Changes to a nanobody against coiled-coil-helix-coiled-coil-helix domain-containing protein 7

The target was coiled-coil-helix-coiled-coil-helix domain-containing protein 7 from Polyphaga, possibly a single domain of it.

Target sequence: MKNKNAELYNPCLKEQNLTYKCYDRNNYDREKCFFEIENYKACKKFWGEVSSFRRRQGIKPLLPPVEEREKIREEYLTKKNKQN

Starting nanobody, numbered sequentially along the chain: QVQLVESGGGLVQAGDSLRLSCAASGRTSNILLIAWFRQAPGKEREFVAAIFSNVDRTYYADSVRGRFTISKDNAKNTVNLRMNSLKSEDTAIYYCAALLPGTASTYYEASEYNYWGQGTQVTVSS

Here is the predicted structure of the unmutated complex.
């Protein structure tokens, strides 16, 4: 029972795990874990926007490969500003 | 790309108040947090305060809680730090920094922040 493919399909795996770890430390107190929750939500929003952009441009795969994600994040932020 | 420009630093006397501003420009809609850090001579940068870009939630270092107030003006795209009851140990270069989503484990470590301003000097004389 291994989640070997989790990173491939979840670009926010680190952020999700930080949220769960915070909940474990704090008896599921949302107020004590507010940063972790918001960071995870923002991560999901970002990659959703990237996937939507790639769909509109006909780019596959919609979720970039793990090794390309840092570069894509930088390019997406830069180019989105110019295309606005 | 995000640019941050601090202003409002200066020389003040202990007990005085001072207001710093951080003007953000460029691609600001993806910023998770704007924070203030400070660095005294011979010391590491230390966390002062942070505010979320999209919700009215703040964090403060214990050393400034109750004296400093961080706030934002979304219309002007600025984040302000009002510093009351200044002490000589508040003397430092104050930096504004921006944290992007999905790049950090925490809000209080300077190494996690993606964009930095040039800094503004605050000097508190006795």
């Amino acid at each position: 029972m291994k989640n070997k493919n989790a990173e491939l399909y979840n670009p926010c795996l680190k952020e999700q795990n930080l949220t769960y770890k915070c909940y474990d430390r704090n008896n599921y107190d949302r107020e004590k874990c507010f940063f972790e929750i918001e960071n995870y939500k923002a991560c999901k929003k970002f990659w959703g926007e990237v996937s939507s952009f790639r769909r509109r441009q006909g780019i596959k795969p919609l979720l970039p490969p793990v090794e390309e994600r840092e570069k894509i994040r930088e390019e997406y932020l830069t180019k989105k500003n110019k295309q606005n | 790309q995000v640019q941050l420009v601090e202003s409002g630093g200066g020389l003040v006397q202990a007990g005085d108040s001072l207001r710093l501003s951080c003007a953000a420009s460029g691609r600001t809609s993806n910023i998770l947090l704007i924070a203030w850090f400070r660095q005294a001579p011979g010391k590491e940068r230390e966390f002062v305060a942070a505010i979320f870009s999209n919700v009215d939630r703040t964090y403060y270092a214990d050393s400034v809680r109750g004296r400093f107030t961080i706030s934002k003006d979304n219309a002007k795209n600025t984040v302000n730090l009002r510093m009351n009851s200044l002490k000589s140990e508040d003397t430092a270069i104050y930096y504004c920094a921006a944290l992007l989503p999905g790049t950090a484990s925490t809000y209080y470590e300077a190494s996690e922040y993606n964009y930095w301003g040039q800094g503004t000097q605050v000097t508190v004389s006795s």

All structures and binding effects described here were computed, and none was measured.

The first mutant was p.Thr103Trp + p.Tyr107Ile, both in CDR3, where Thr103 packed on the target's Arg73 and Tyr107 on its Phe35. It was predicted to bind more weakly than the starting design and was dropped. Neither new side chain could be placed reliably. Added bulk at 103 or the missing ring at 107 could have been responsible.

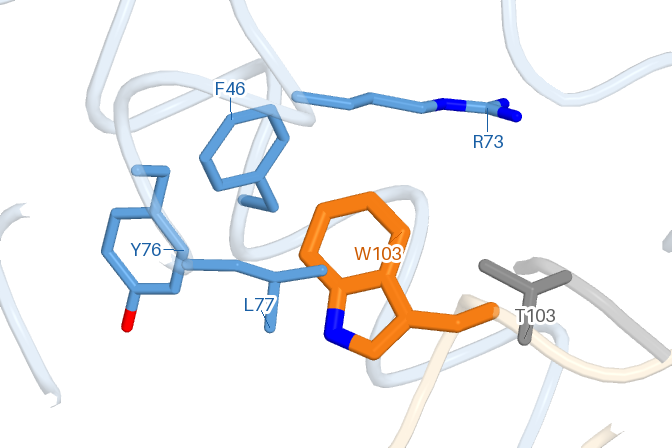
The p.Thr103Trp change near target Phe46, Arg73, Tyr76 and Leu77, with the old side chain gray, the new one orange and target residues blue. The close-ups each come from a single predicted structure, whose polar contacts are dashed; the discussion ignores those that don't recur across predictions.

In CDR1, p.Ser29Phe replaced a serine that had no consistent contact with the target. Predicted affinity was about the same. The phenylalanine found no lasting partner either, which probably left its ring with nothing to contribute. The binder's Arg27 lost its packing on target Asn81.

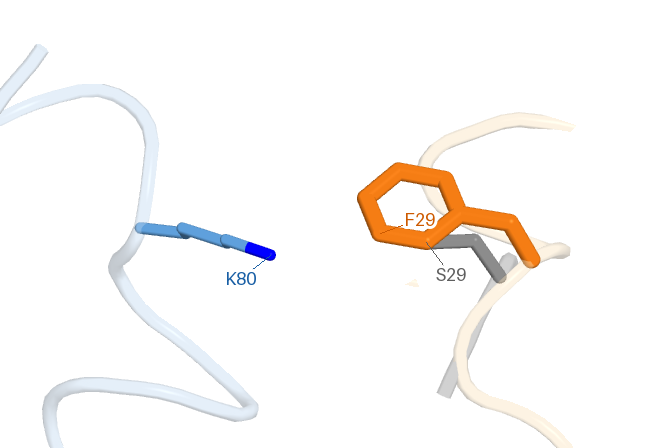
The p.Ser29Phe change with target Lys80.

Thr106 in CDR3 only grazed the target's Phe35, and p.Thr106Ser removed its methyl group. The change was computed to be neutral. Serine brushed Phe35 just as lightly, suggesting that the methyl had added little. Binder Arg27 again left target Asn81.

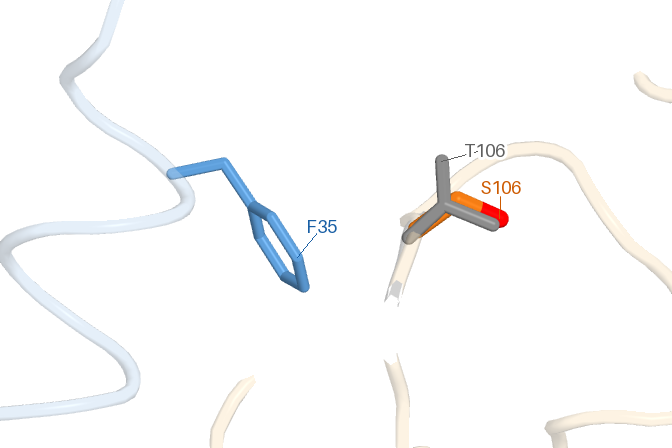
The p.Thr106Ser change with target Phe35.

The change p.Pro101Tyr put an aromatic ring in place of a CDR3 proline that rested on target Ala42. This mutant was predicted to bind about as tightly as the start. Tyrosine also rested on Ala42, so its extra size apparently bought no useful packing, and the contact between binder Arg27 and target Asn81 was absent.

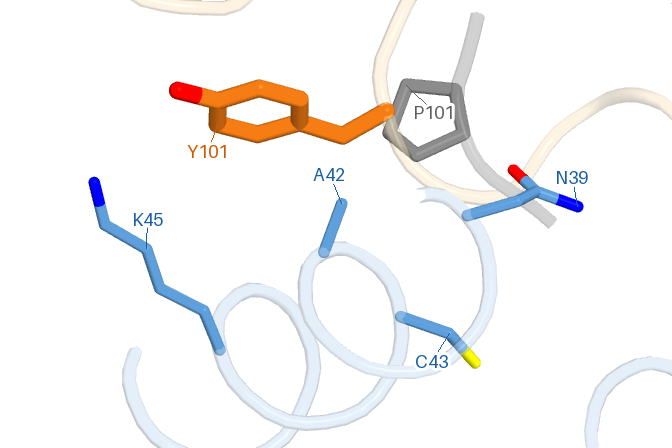
The p.Pro101Tyr change with target Asn39, Ala42, Cys43 and Lys45.

Next, p.Ala104Ser added a hydroxyl to a CDR3 residue whose backbone hydrogen-bonded to target Asn39. Predicted affinity held steady. Serine kept the bond, as might be expected when one small side chain replaces another and the main chain does the work.

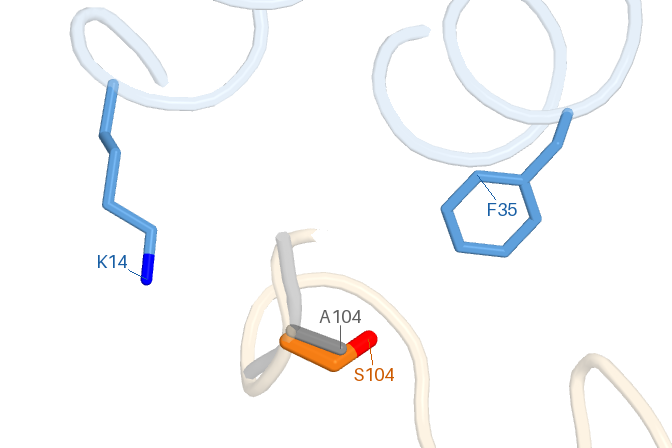
The p.Ala104Ser change with target Lys14 and Phe35.

The mutant p.Arg27Val + p.Thr103Ile altered a CDR1 arginine lying against target Asn81 and the CDR3 threonine lying against target Arg73. Together the changes were computed to make little difference. Val27 packed on target Lys80 instead, while Ile103 stayed on Arg73 and gained a backbone hydrogen bond to target Lys14. Those contacts did not explain the lack of a gain.

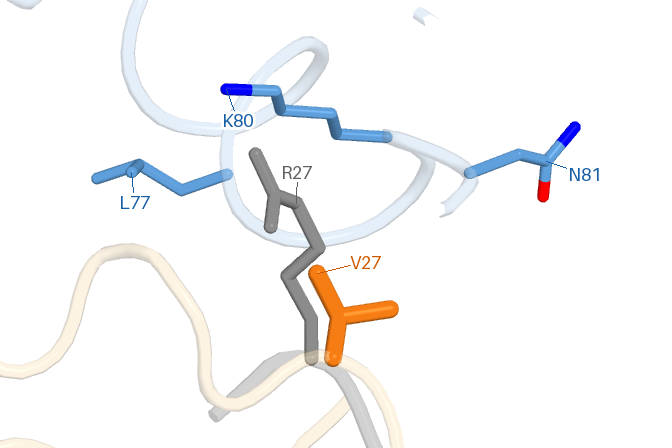
The p.Arg27Val change with target Leu77, Lys80 and Asn81.

With p.Arg27Asn, the same arginine on target Asn81 became short and uncharged. Predicted affinity was essentially unchanged. Asparagine only skimmed the target's Leu77 and Lys80, so the arginine's contact with this loop near the end of the target seemed dispensable.

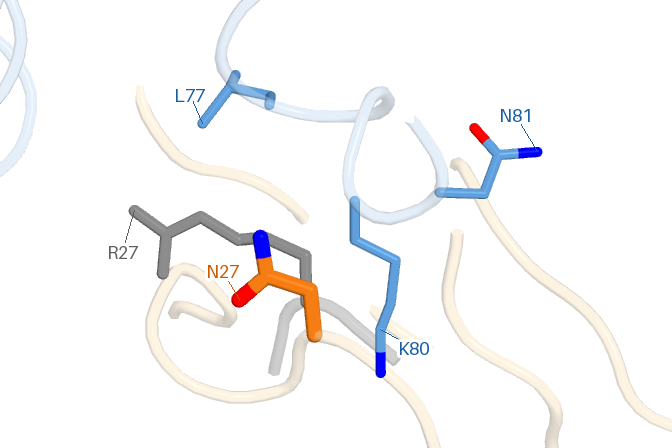
The p.Arg27Asn change with target Leu77, Lys80 and Asn81.

In CDR2, p.Phe52Tyr added a hydroxyl to a ring that packed on the helical target residues Phe34, Phe35 and Glu38. The computed effect was neutral, and the starting design remained the best design so far. Tyrosine held Phe34 and Glu38 but left Phe35. Either ring appeared to serve, with no new hydrogen bond from the hydroxyl.

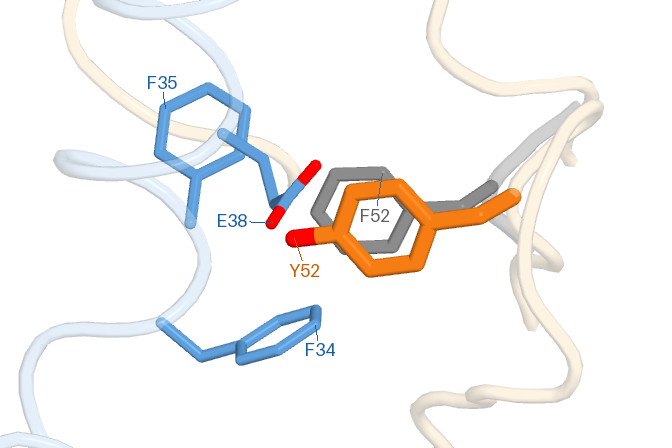
The p.Phe52Tyr change with target Phe34, Phe35 and Glu38.

The change p.Gly102Val gave a side chain to a CDR3 glycine whose backbone hydrogen-bonded to target Asn39. The mutant was predicted to bind more tightly and became the best design so far. Valine gave up that bond and packed on the target's Phe46, Arg73 and Tyr76. Binder Thr103 gained a backbone hydrogen bond to target Lys14, while binder Arg27 left Asn81. The likely benefit was the burial of nonpolar surface against helical residues that glycine could not reach.

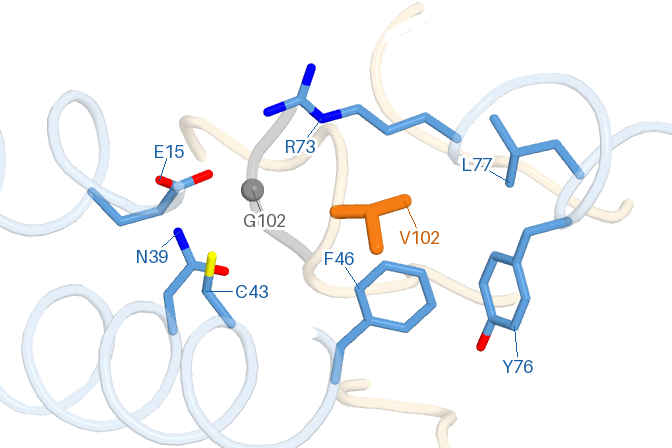
The p.Gly102Val change with target residues including Asn39, Phe46, Arg73 and Tyr76.

On that background came p.Val102Ile + p.Thr106Val. Val102 sat against target Phe46, Arg73 and Tyr76, and Thr106 lay at the edge of target Phe35. Predicted affinity was lower, so the pair was discarded. Ile102 kept the valine's partners and added target Leu77, and Val106 still hardly met Phe35, but binder Thr103 lost its backbone bond to target Lys14. A larger residue at 102 may have displaced the loop, although the change at 106 could not be excluded.

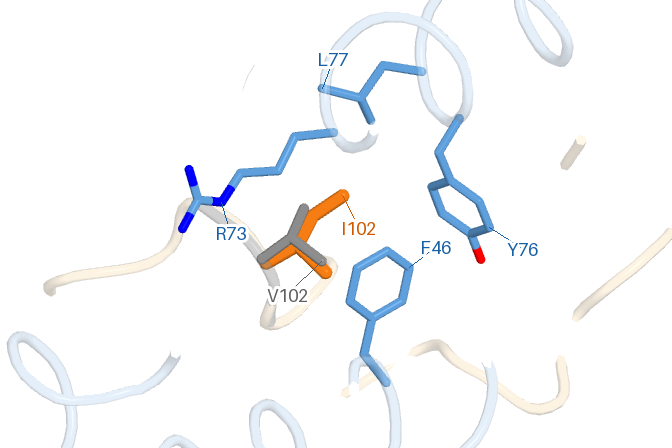
The p.Val102Ile change with target Phe46, Arg73, Tyr76 and Leu77.

Leu99 in CDR3 packed on target Phe35, and p.Leu99Phe made it aromatic. This was computed to be strongly unfavorable. The new ring still met Phe35, but binder Leu32 lost its packing on that residue. A bigger, stiffer side chain probably disturbed the close fit around Phe35.

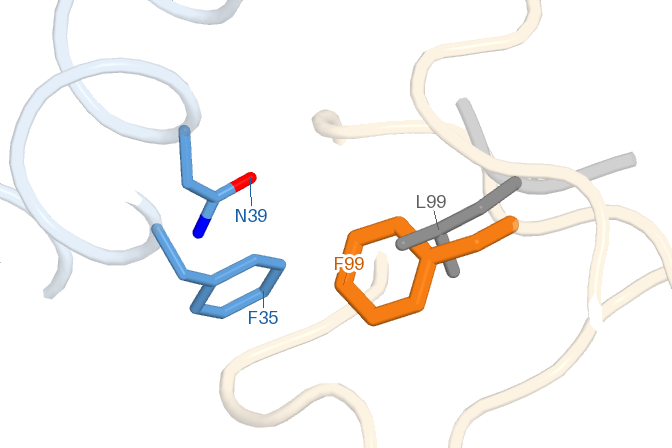
The p.Leu99Phe change with target Phe35 and Asn39.

The change p.Thr103Arg lengthened a CDR3 residue that now held target Lys14 through a backbone hydrogen bond. Predicted affinity was higher, and the arginine joined Val102 in the best design so far. Arg103 kept the bond and formed a salt bridge with target Glu70. Binder Val102 traded its packing on target Arg73 for a backbone hydrogen bond to it, and also reached Leu77. Both the charge pairing and the reseated loop may have helped.

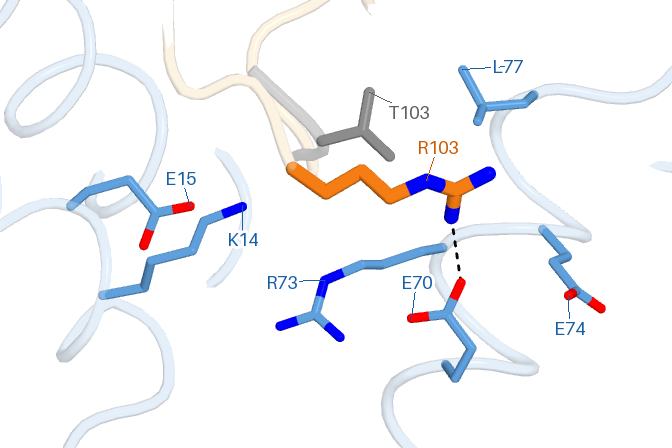
The p.Thr103Arg change with target residues including Lys14, Glu15, Glu70 and Arg73.

Back in CDR1, p.Asn30Ser shortened an asparagine that hydrogen-bonded to and packed on target Tyr76. The mutant was predicted to bind about as well as the best design so far and was not kept. Serine preserved both interactions, and binder Arg27 also came to rest on Tyr76. Either small polar residue seemed adequate.

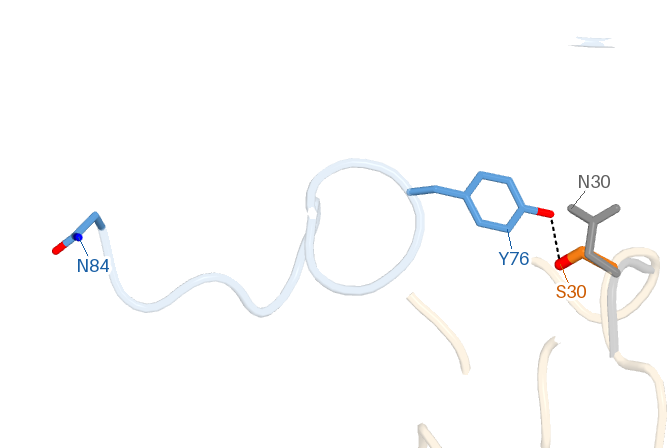
The p.Asn30Ser change with target Tyr76 and Asn84.

The mutant p.Val102Asn + p.Arg103Thr altered neighboring CDR3 residues. Val102 packed on target Phe46, Tyr76 and Leu77 and bonded through its backbone to Arg73, while Arg103 held target Lys14 and Glu70. Predicted affinity was much lower. Asn102 packed only on target Cys43, and Thr103 made just glancing contact with Lys14, Glu15 and Arg73. Binder Asn30 exchanged its bond to target Tyr76 for packing on Leu77, while binder Leu100 and Asn114 left Tyr76 and Leu77, respectively. The threonine undid an earlier gain, and a polar amide probably suited the nonpolar patch poorly, but their shares could not be separated.

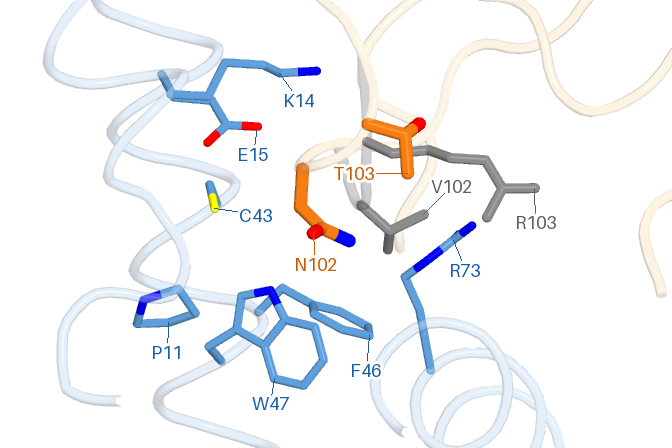
The p.Val102Asn + p.Arg103Thr changes with target residues including Lys14, Cys43, Phe46 and Arg73.

Also in CDR3, p.Leu100Ile + p.Tyr115Val replaced a leucine on target Tyr76 and Leu77 and a tyrosine hydrogen-bonded to the backbone of Leu77. The pair was computed to be roughly neutral and was set aside. Isoleucine kept the leucine's partners, whereas Val115 had no stable contact. Binder Val102 regained packing on target Arg73, and binder Leu99 lost it on Phe35. The tyrosine's bond may have been worth little, or its loss may have been offset.

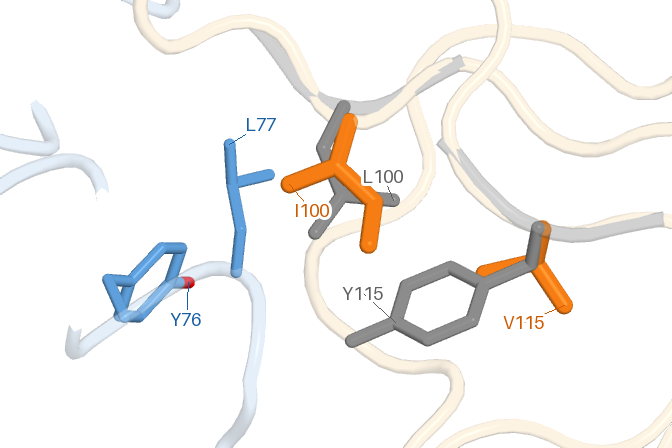
The p.Leu100Ile + p.Tyr115Val changes with target Tyr76 and Leu77.

With p.Leu99Trp, the CDR3 leucine on target Phe35 became the largest aromatic residue. The mutant was predicted to bind far more weakly. Tryptophan packed on Phe35 and Asn39 and hydrogen-bonded to Asn39, but the loop's contacts shifted. The backbone bond of binder Arg103 moved from target Lys14 to Asn39, binder Ala104 lost its bond to Asn39 and packed on Lys14, and binder Val102 packed on Arg73. As with phenylalanine, the site seemed too cramped for a ring, whatever contacts it added.

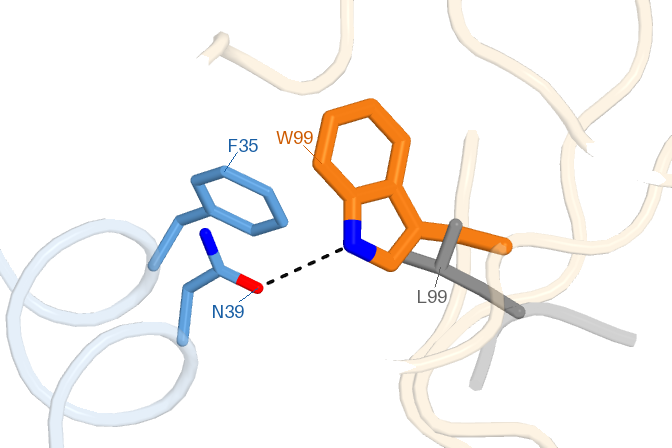
The p.Leu99Trp change with target Phe35 and Asn39.

The mutant p.Val55Leu + p.Arg103Gln changed a CDR2 valine on target Phe34 and the CDR3 arginine that held target Lys14 and Glu70. The combination was computed to be favorable and became the best design so far. Leu55 reached target Glu38 as well as Phe34. Gln103 lacked the salt bridge but made backbone hydrogen bonds with both Lys14 and Glu15. Binder Pro101 gained a backbone bond to target Arg73 and packing on Leu77. Binder Asn30 moved from target Tyr76 to Leu77, binder Leu100 left Tyr76, and binder Tyr59 stopped packing on Phe35. Broader CDR2 packing or a better seated CDR3 could have explained the gain, as neither change was tried alone.

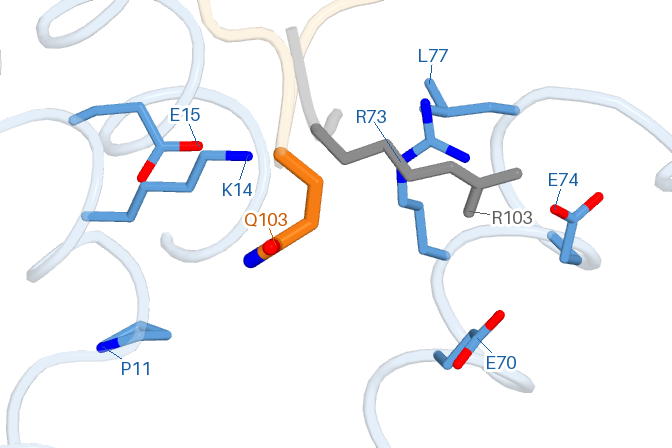
The p.Arg103Gln change with target residues including Lys14, Glu15, Glu70 and Arg73.

The change p.Tyr107Ile, now by itself, removed the CDR3 ring that packed on target Phe35. Predicted affinity was sharply lower. Isoleucine still touched Phe35, and binder Gln103 gained a hydrogen bond to target Glu70 and packing on Arg73. However, binder Arg27, Asn30 and Pro101 lost contacts with target Tyr76, Leu77 and Arg73, respectively. The broad ring probably covered Phe35 and braced the loop better than a branched side chain could, which might also account for the first mutant's result.

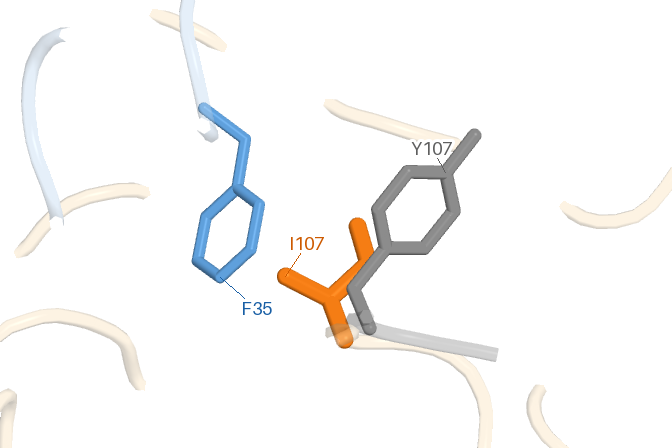
The p.Tyr107Ile change with target Phe35.

In p.Leu100Trp, a CDR3 leucine resting on target Leu77 was enlarged. The mutant was predicted to bind with similar strength and was not kept. Tryptophan spread across target Phe46, Arg73, Tyr76 and Leu77. Binder Asn30 bonded to target Glu49, and binder Leu32 packed on Phe35 and Glu38. Meanwhile binder Arg27, Asn30 and Pro101 lost their contacts with target Tyr76, Leu77 and Arg73, so gains and losses may have canceled.

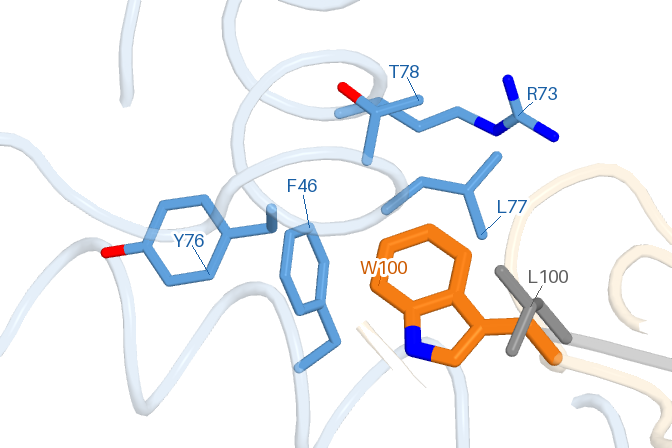
The p.Leu100Trp change with target Phe46, Arg73, Tyr76, Leu77 and Thr78.

The best design overall carried p.Val55Leu + p.Gly102Val + p.Thr103Gln relative to the start. It was predicted to bind far more tightly than the starting nanobody, with moderate confidence in the modelled interface.

Final sequence: QVQLVESGGGLVQAGDSLRLSCAASGRTSNILLIAWFRQAPGKEREFVAAIFSNLDRTYYADSVRGRFTISKDNAKNTVNLRMNSLKSEDTAIYYCAALLPVQASTYYEASEYNYWGQGTQVTVSS

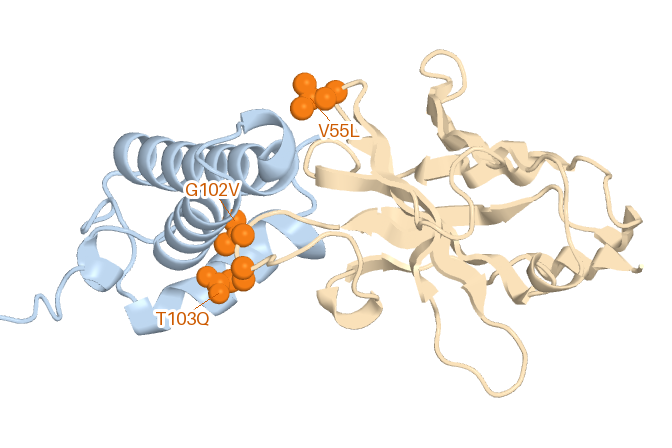
The final complex, with the target pale blue, the binder pale orange and the side chains that differ from the start as orange spheres.

The predictions favored a close fit around the target's Phe35, which was surrounded by binder Leu33, Phe52, Leu99 and Tyr107. Leucine was preferred to an aromatic ring at 99, and tyrosine to isoleucine at 107. Beside them, binder Phe52 and Leu55 covered target Phe34 and Glu38, with tyrosine also acceptable at 52. Binder Arg57 formed a salt bridge with target Glu31 and binder Tyr59 bonded to the backbone of Phe35, though neither was varied.

At binder position 102, the predictions favored a compact nonpolar side chain, with valine finally packing on target Cys43, Phe46, Trp47 and Arg73. Position 103 did best with a long polar residue, arginine or, alongside Leu55, glutamine. Backbone hydrogen bonds from binder residues 101 to 104 tied the loop to target Arg73, Lys14, Glu15 and Asn39. The substitutions tried at binder positions 27, 29, 30, 100, 101 and 104 offered no clear predicted gain. The models argued against enlarging Leu99, removing the ring of Tyr107 and, less certainly because those changes came in pairs, making Val102 larger or polar.